Biochemist: The target is W02_18180, a UPF0235 protein from an unclassified Nitrospira. Its sequence is: MNHDMIVETEDGAVLRVQVQPRGSRTECVGRQGDALKIRTVSPPVDGMANEELIRFLASALTVPRAAVTIQSGSQSRQKRVKIRGVTAQYIAGRLIPKEREP

The binder is a nanobody, numbered sequentially along its chain, and it starts as: EVQLVESGGGLVQPGGSLRLSCAASGSISRIISMAWYRQAPGKGRELVAGITDDGKTHYADSVKGRFTISRDNAKNTLYLQMNSLRPEDTAVYYCAFVLVDPGTGSIVLYWGQGTLVTVSS

Co-folded model of the target and the binder:
């Protein structure tokens, strides 16, 4: 696992994300640089894209919404998101898309 | 594309039971997780129950012991058995699937249109 995207902590992990607002659907596209690129449908109005991001991560990682908090970058497209109760390996296995092979 | 269709909502008396279904159709590749959410009038949408691709379940405290989430993988259908219903369970119930897009490989969240559950004497 690349430590520049996901850093394990004592009670969970911190994930670096790059948010692309006004997409056609809520999705994790994959790695872009040292972050995971996540598209949101919401416009870049404060709170809307952040709430959509939090709900997406909670759903995909099957954790309570309260376990997911934006640790830094609330006003930025580049964010650090804390996710309690999971390991970095768990996050990677669920959010990093496997390449399709014939 | 993936479409989710909920069914099974309706009017029921307190203490009664309902079974919700959510059928997924379209280009379904890998399901990461499935969940039921609900939204009462004037409130935000909240998680009710979730189930992962390995079968682990999670429930909101307010429904533990009364609701049971289950799935039929052959039919790509999610269920919610709701027992001992209370007036505070009144809400529109939505299913949500997180899955891999077979064309792009992205992890995508899809929502259903919702089914109304009303618990009233």
């Amino acid at each position: 696992m690349n430590h520049d995207m996901i850093v394990e902590t004592e009670d969970g992990a911190v994930l670096r994300v790059q948010v692309q607002p006004r997409g056609s659907r809520t999705e994790c596209v994959g790695r872009q640089g040292d972050a995971l690129k996540i598209r949101t449908v919401s416009p870049p109005v404060d709170g809307m894209a952040n709430e959509e991001l939090i709900r997406f991560l909670a759903s995909a990682l099957t954790v309570p919404r309260a376990a997911v908090t934006i640790q830094s970058g609330s006003q930025s497209r580049q964010k650090r998101v804390k996710i309690r109760g999971v390991t970095a390996q768990y996050i990677a296995g669920r959010l990093i898309p496997k390449e399709r092979e014939p | 594309e993936v479409q989710l269709v909920e069914s099974g909502g309706g009017l029921v008396q307190p203490g009664g039971s309902l079974r919700l279904s959510c059928a997924a159709s379209g280009s379904i590749s890998r399901i990461i997780s499935m969940a039921w959410y609900r939204q009462a009038p004037g409130k935000g949408r909240e998680l009710v129950a979730g189930i992962t691709d390995d079968g682990k379940t999670h429930y909101a405290d307010s429904v533990k012991g009364r609701f049971t989430i289950s799935r039929d993988n052959a039919k790509n259908t999610l269920y919610l058995q709701m027992n001992s219903l209370r007036p505070e369970d009144t809400a529109v119930y939505y299913c949500a699937f997180v899955l891999v897009d077979p064309g792009t490989g992205s992890i995508v969240l899809y929502w259903g249109q919702g089914t109304l559950v009303t618990v009233s004497s």

What is the site like?

Structural biologist: The target offers an exposed strand edge around T26 to C28, beside helices bearing F56, S59, A60 and R94. The nanobody's CDR3 pairs with that edge, while CDR1 and CDR2 meet the helical side. All structures and binding outcomes here are computed, not measured.

Biochemist: Is the T52M/Y110F mutant a gain or a loss for binding?

Structural biologist: A large predicted loss. In the binder, T52 of CDR2 rests against target T62, and Y110 of CDR3 hydrogen-bonds to target R25. The mutant has no reliable docking arrangement. Methionine adds length and phenylalanine removes a hydroxyl, so either could be responsible.

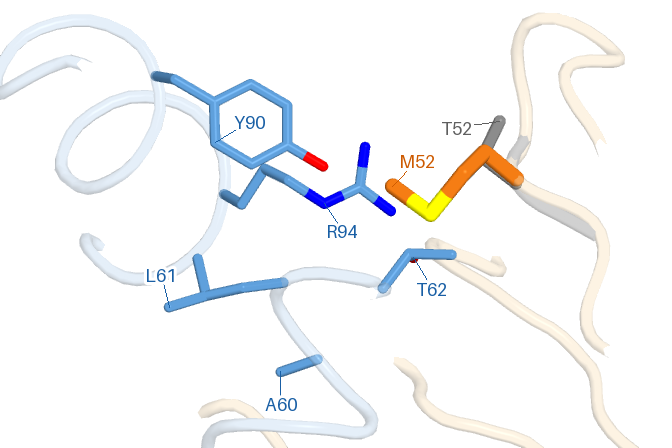
T52M overlaid on the earlier pose near target T62 and R94, with the old side chain gray, the new one orange and target residues blue. These views use one predicted model apiece and draw its polar contacts as dashes; the discussion ignores those that don't recur across predictions.

Biochemist: How does V98A change affinity?

Structural biologist: It is predicted to lower it sharply. V98 in CDR3 sits against target S59 and A60, and with alanine no convincing complex forms. Valine's branches probably fill space against the helix that a lone methyl leaves empty.

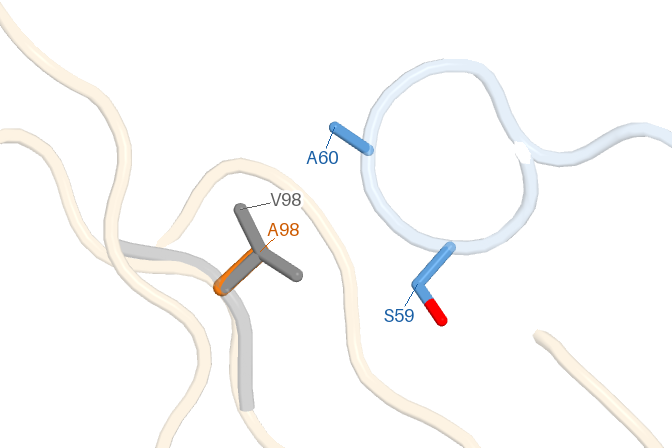
V98A overlaid on the earlier pose, beside target S59 and A60.

Biochemist: Does I32L/S106R/I107V/L109Q make the binder stickier?

Structural biologist: Yes, stickier in the model, and it becomes the parent sequence. In CDR3, serine 106 hydrogen-bonds to target E27; arginine makes that a salt bridge and also reaches C28 and V29, though it nears the like-charged R39. Binder V107 and Q109 retain the strand pairing and contact with target F56. In CDR1, L32 loses the backbone hydrogen bond to target R94, and the binder's Y37 and D101 lose polar contacts too. The arginine plausibly helps, but no substitution is isolated.

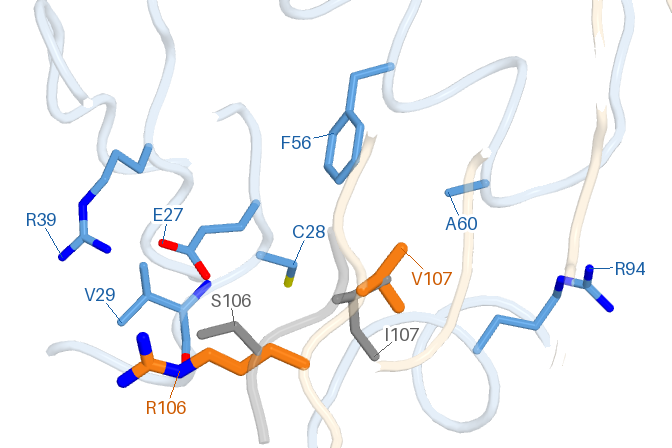
I107V and S106R, with target E27, C28, V29, R39 and F56.

Biochemist: With T52S, is it a stronger or weaker binder?

Structural biologist: Stronger, by prediction, so S52 joins the parent sequence. Serine still touches target T62, while binder L32 settles against target R94 and framework Y37 regains its hydrogen bond to target S59. Shedding a methyl may let the binder seat more closely.

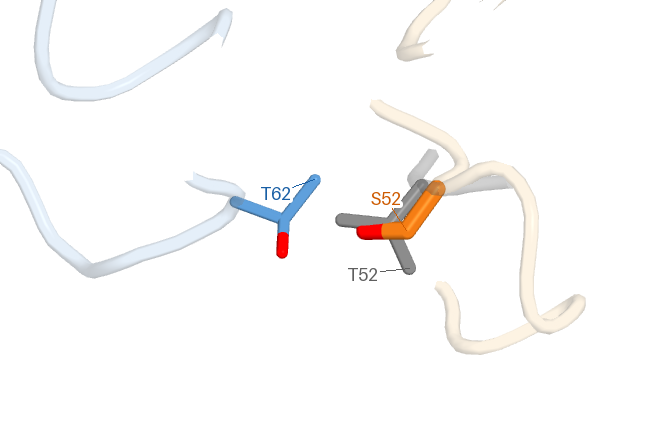
T52S beside target T62.

Biochemist: Would D53N make the binder better?

Structural biologist: Probably not; its predicted binding is far worse. D53 in CDR2 forms a salt bridge with target R94, whereas asparagine only grazes R94 and T62. The two side chains are similar in shape, which points to the negative charge as what matters.

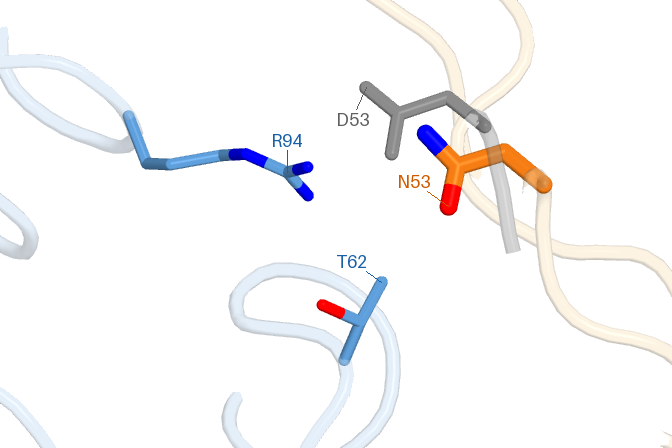
D53N with target T62 and R94.

Biochemist: Would L32I/P102A/V107I/Q109L leave binding unaffected?

Structural biologist: No, modelled binding drops steeply. Binder residue 32 still meets target R94, and 102 has no lasting contact either way. I107 and L109 keep the strand pairing and add contact with target P97 and T26 respectively, while binder R106 slips off target C28. The contacts hardly explain such a fall, but restoring these starting hydrophobic residues alongside P102A does not pay.

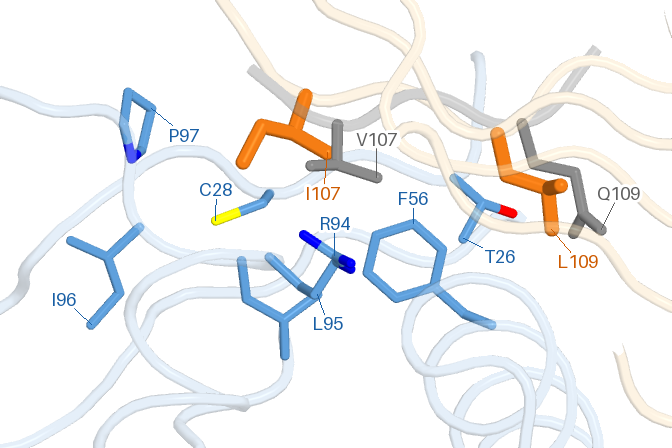
V107I and Q109L, with target T26, C28, F56, L95 and P97.

Biochemist: Do you see T104W as a gain or a loss?

Structural biologist: A heavy loss, as computed. T104 in CDR3 only brushes the target's tail at K98 and R100. Tryptophan lies against R100, but binder Y37 loses target S59 and binder R106 loses target C28. Accommodating the ring may disturb more useful contacts.

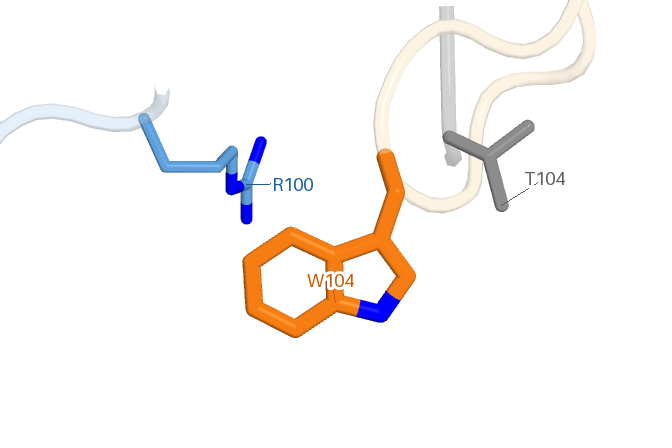
T104W beside target R100.

Biochemist: What does V107T/Q109E do to affinity?

Structural biologist: It is expected to raise it, and both substitutions enter the parent sequence. At binder 107, threonine trades valine's contacts with target F56 and L95 for contact with C28 and a hydrogen bond to the R94 backbone. Binder E109 stays against target F56 and adds a salt bridge to R55, and binder Y37 switches its hydrogen bond from S59 to R55. The strand pairing holds. Both new side chains find polar partners, so I cannot divide the credit.

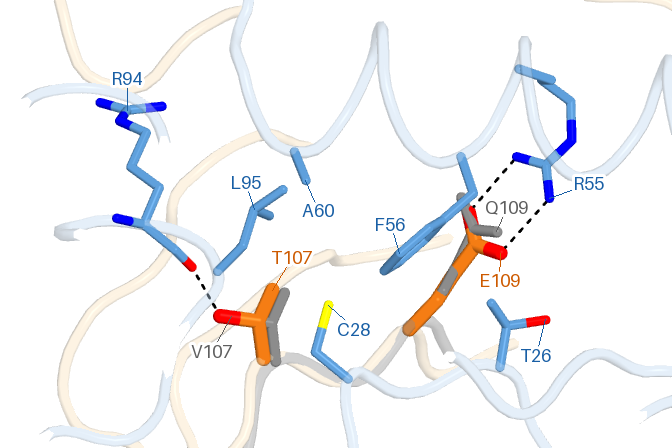
V107T and Q109E, with target T26, C28, R55, F56 and R94.

Biochemist: Is the D53R mutant stickier?

Structural biologist: No, it is predicted to be less sticky. The salt bridge to target R94 disappears, and the new arginine scarcely reaches that residue. Binder E109 also ends up near the like-charged target E52. As with asparagine, R94 apparently misses its acidic partner.

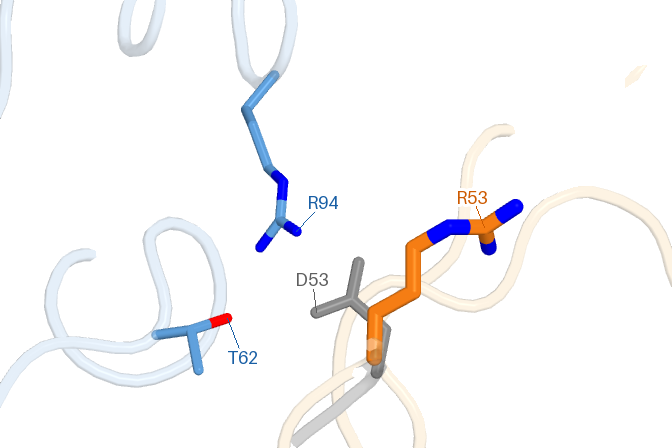
D53R with target T62 and R94.

Biochemist: Would you call S52G stronger or weaker?

Structural biologist: Neither; the prediction is comparable, and the parent sequence keeps serine. Glycine gives up most of the contact with target T62 at no evident cost. Being small may matter more here than touching T62.

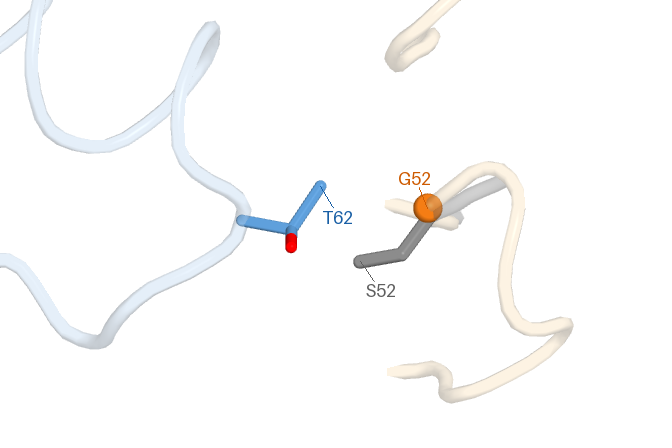
S52G beside target T62.

Biochemist: Would E109W improve the binder?

Structural biologist: Probably not; it looks much worse in the model, with no dependable pose. Binder E109 pairs its backbone with target T26, lies against F56 and forms a salt bridge with R55. Tryptophan cannot supply the charge and may be too bulky beside the paired strand.

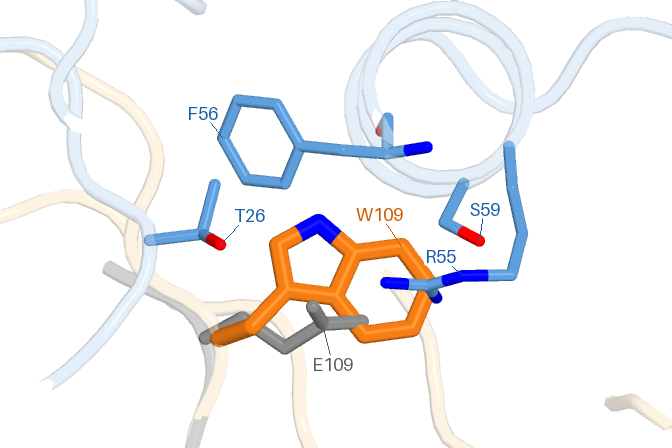
E109W overlaid on the earlier pose, with target T26, R55, F56 and S59.

Biochemist: Is it true that S33F would leave binding unchanged?

Structural biologist: No, predicted binding falls a long way, and the docking becomes uncertain. S33 in CDR1 hydrogen-bonds to the backbone of target S59. Phenylalanine has no hydroxyl, and its ring probably finds no room so near the helix.

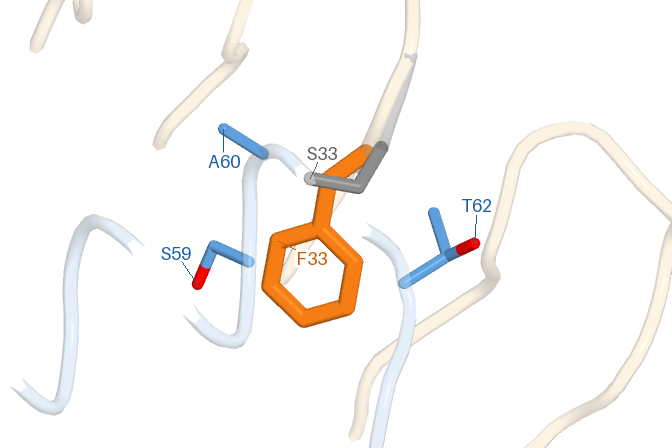
S33F overlaid on the earlier pose, with target S59, A60 and T62.

Biochemist: Is R30K/S33D/S52G/T107W a gain or a loss?

Structural biologist: A severe predicted loss, with no credible complex. In CDR1, lysine 30 keeps the positive charge that sat near target R94, and S52G alone is neutral. I suspect the other two: aspartate cannot donate serine's hydrogen bond to target S59, and tryptophan replaces the compact threonine bonded to target R94. Their effects cannot be separated.

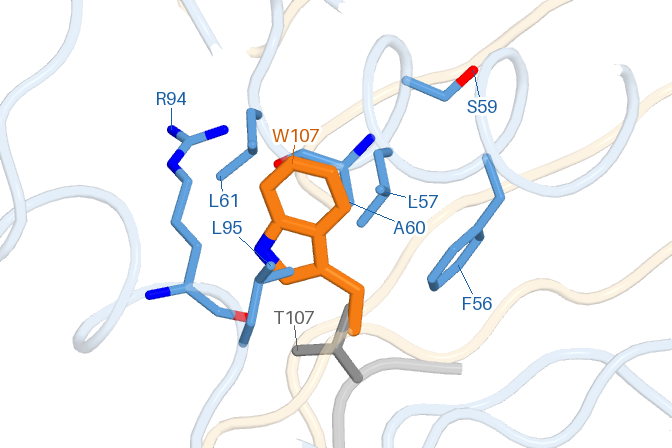
T107W overlaid on the earlier pose, with target F56, A60, R94 and L95.

Biochemist: How does V108M affect affinity?

Structural biologist: The prediction leaves it about unchanged, so valine stays. Both side chains at this CDR3 position lie against target R25 and E27. Neighbouring side chains on a strand point opposite ways, so 108 may have room that 107 and 109 lack.

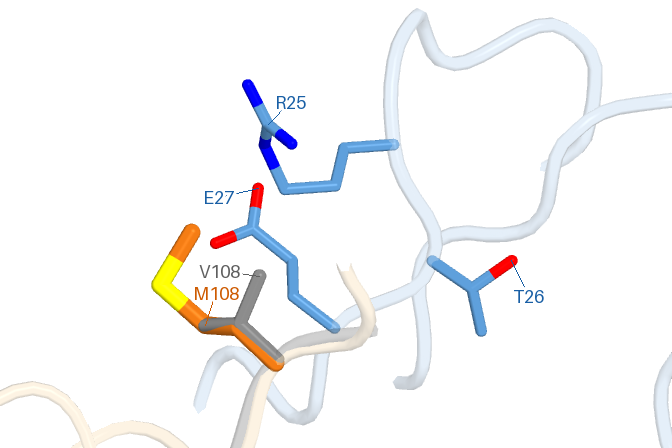
V108M with target R25, T26 and E27.

Biochemist: Does S52F make it stickier?

Structural biologist: No, far less sticky in the model. Serine touches target T62, but phenylalanine finds no stable partner and the binder shifts position. Binder E1 loses a salt bridge to target R25, L32 leaves R94, and Y37 loses its hydrogen bond to R55. The ring seems too large for the original arrangement.

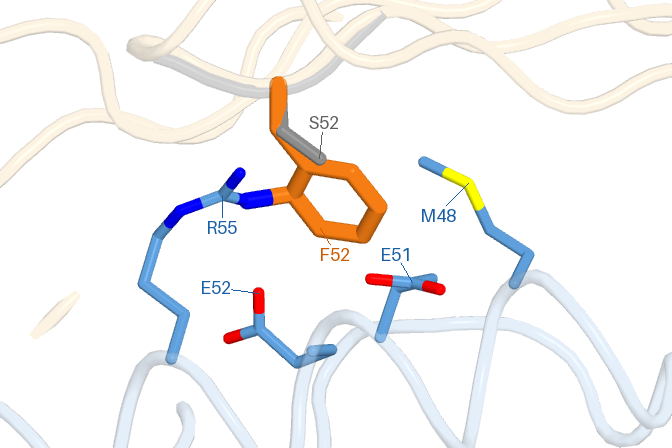
S52F with the old binder overlaid on the new pose, near target M48, E51, E52 and R55.

Biochemist: Would L32Y/V98A/V108R/E109L give a stronger or weaker binder?

Structural biologist: Much weaker, by prediction, and without a trustworthy pose. The substitutions enlarge the residue against target R94, shrink the one against A60, put a positive charge beside R25 and E27, and remove the acid paired with R55. V98A is very damaging alone in the starting design and might suffice here, so the others cannot be judged individually.

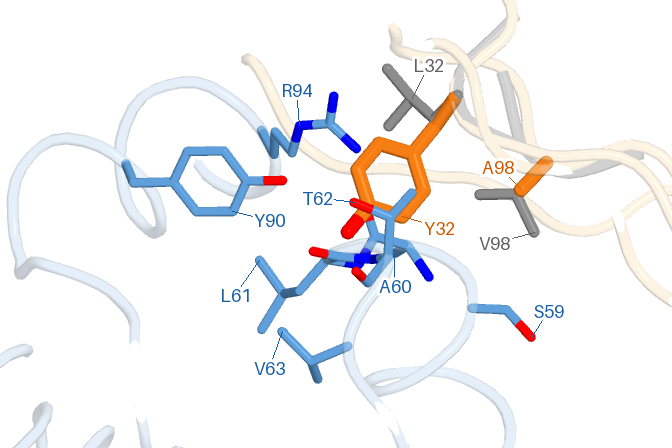
L32Y and V98A overlaid on the earlier pose, with target S59, A60, T62 and R94.

Biochemist: Would T107Q make for a better binder?

Structural biologist: Probably not; the computed result is far worse. Glutamine keeps threonine's contacts with target C28 and the R94 backbone, and even adds L95, so the contacts do not explain it. Perhaps this strand position prefers a short, beta-branched side chain.

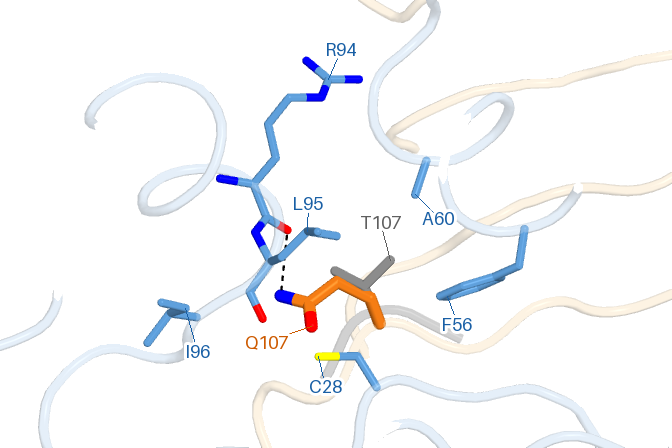
T107Q with target C28, F56, R94 and L95.

Biochemist: Which design comes out best overall?

Structural biologist: The one carrying I32L/T52S/S106R/I107T/L109E. It is predicted to bind far better than the starting design, with a confidently modelled interface. Its sequence is: EVQLVESGGGLVQPGGSLRLSCAASGSISRILSMAWYRQAPGKGRELVAGISDDGKTHYADSVKGRFTISRDNAKNTLYLQMNSLRPEDTAVYYCAFVLVDPGTGRTVEYWGQGTLVTVSS

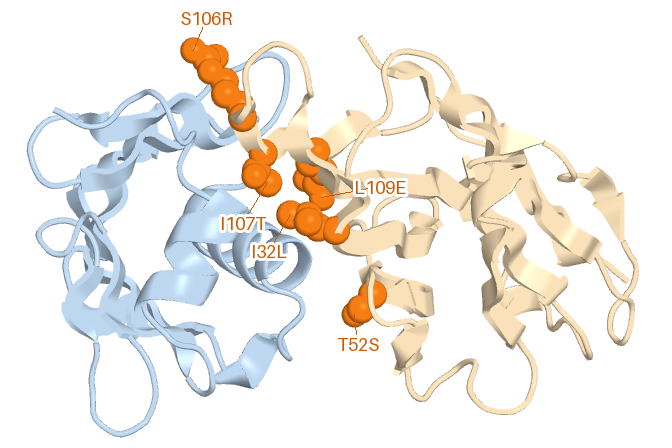
The whole final complex, with the target pale blue, the binder pale orange and side chains that differ from the start as orange spheres.

Biochemist: So what does this target want from a binder?

Structural biologist: The predictions favor a CDR3 strand whose backbone at 107 and 109 pairs with target C28 and T26, supported by complementary charges. Binder D53 opposite target R94 is the best-supported charge pair. Binder R106 opposite E27, E109 opposite R55 and the compact, hydrogen-bonding T107 also belong to the best design, though each arrives with other substitutions.

On the helical side, they favor binder valine at 98 against target A60, serine at 33 for the S59 backbone, and serine or glycine at 52 beside T62. Binder 108 accepts valine or methionine. They argue against removing the acid at 53, shrinking 98, putting glutamine at 107, or placing large aromatic rings at 33, 52, 104 or 109.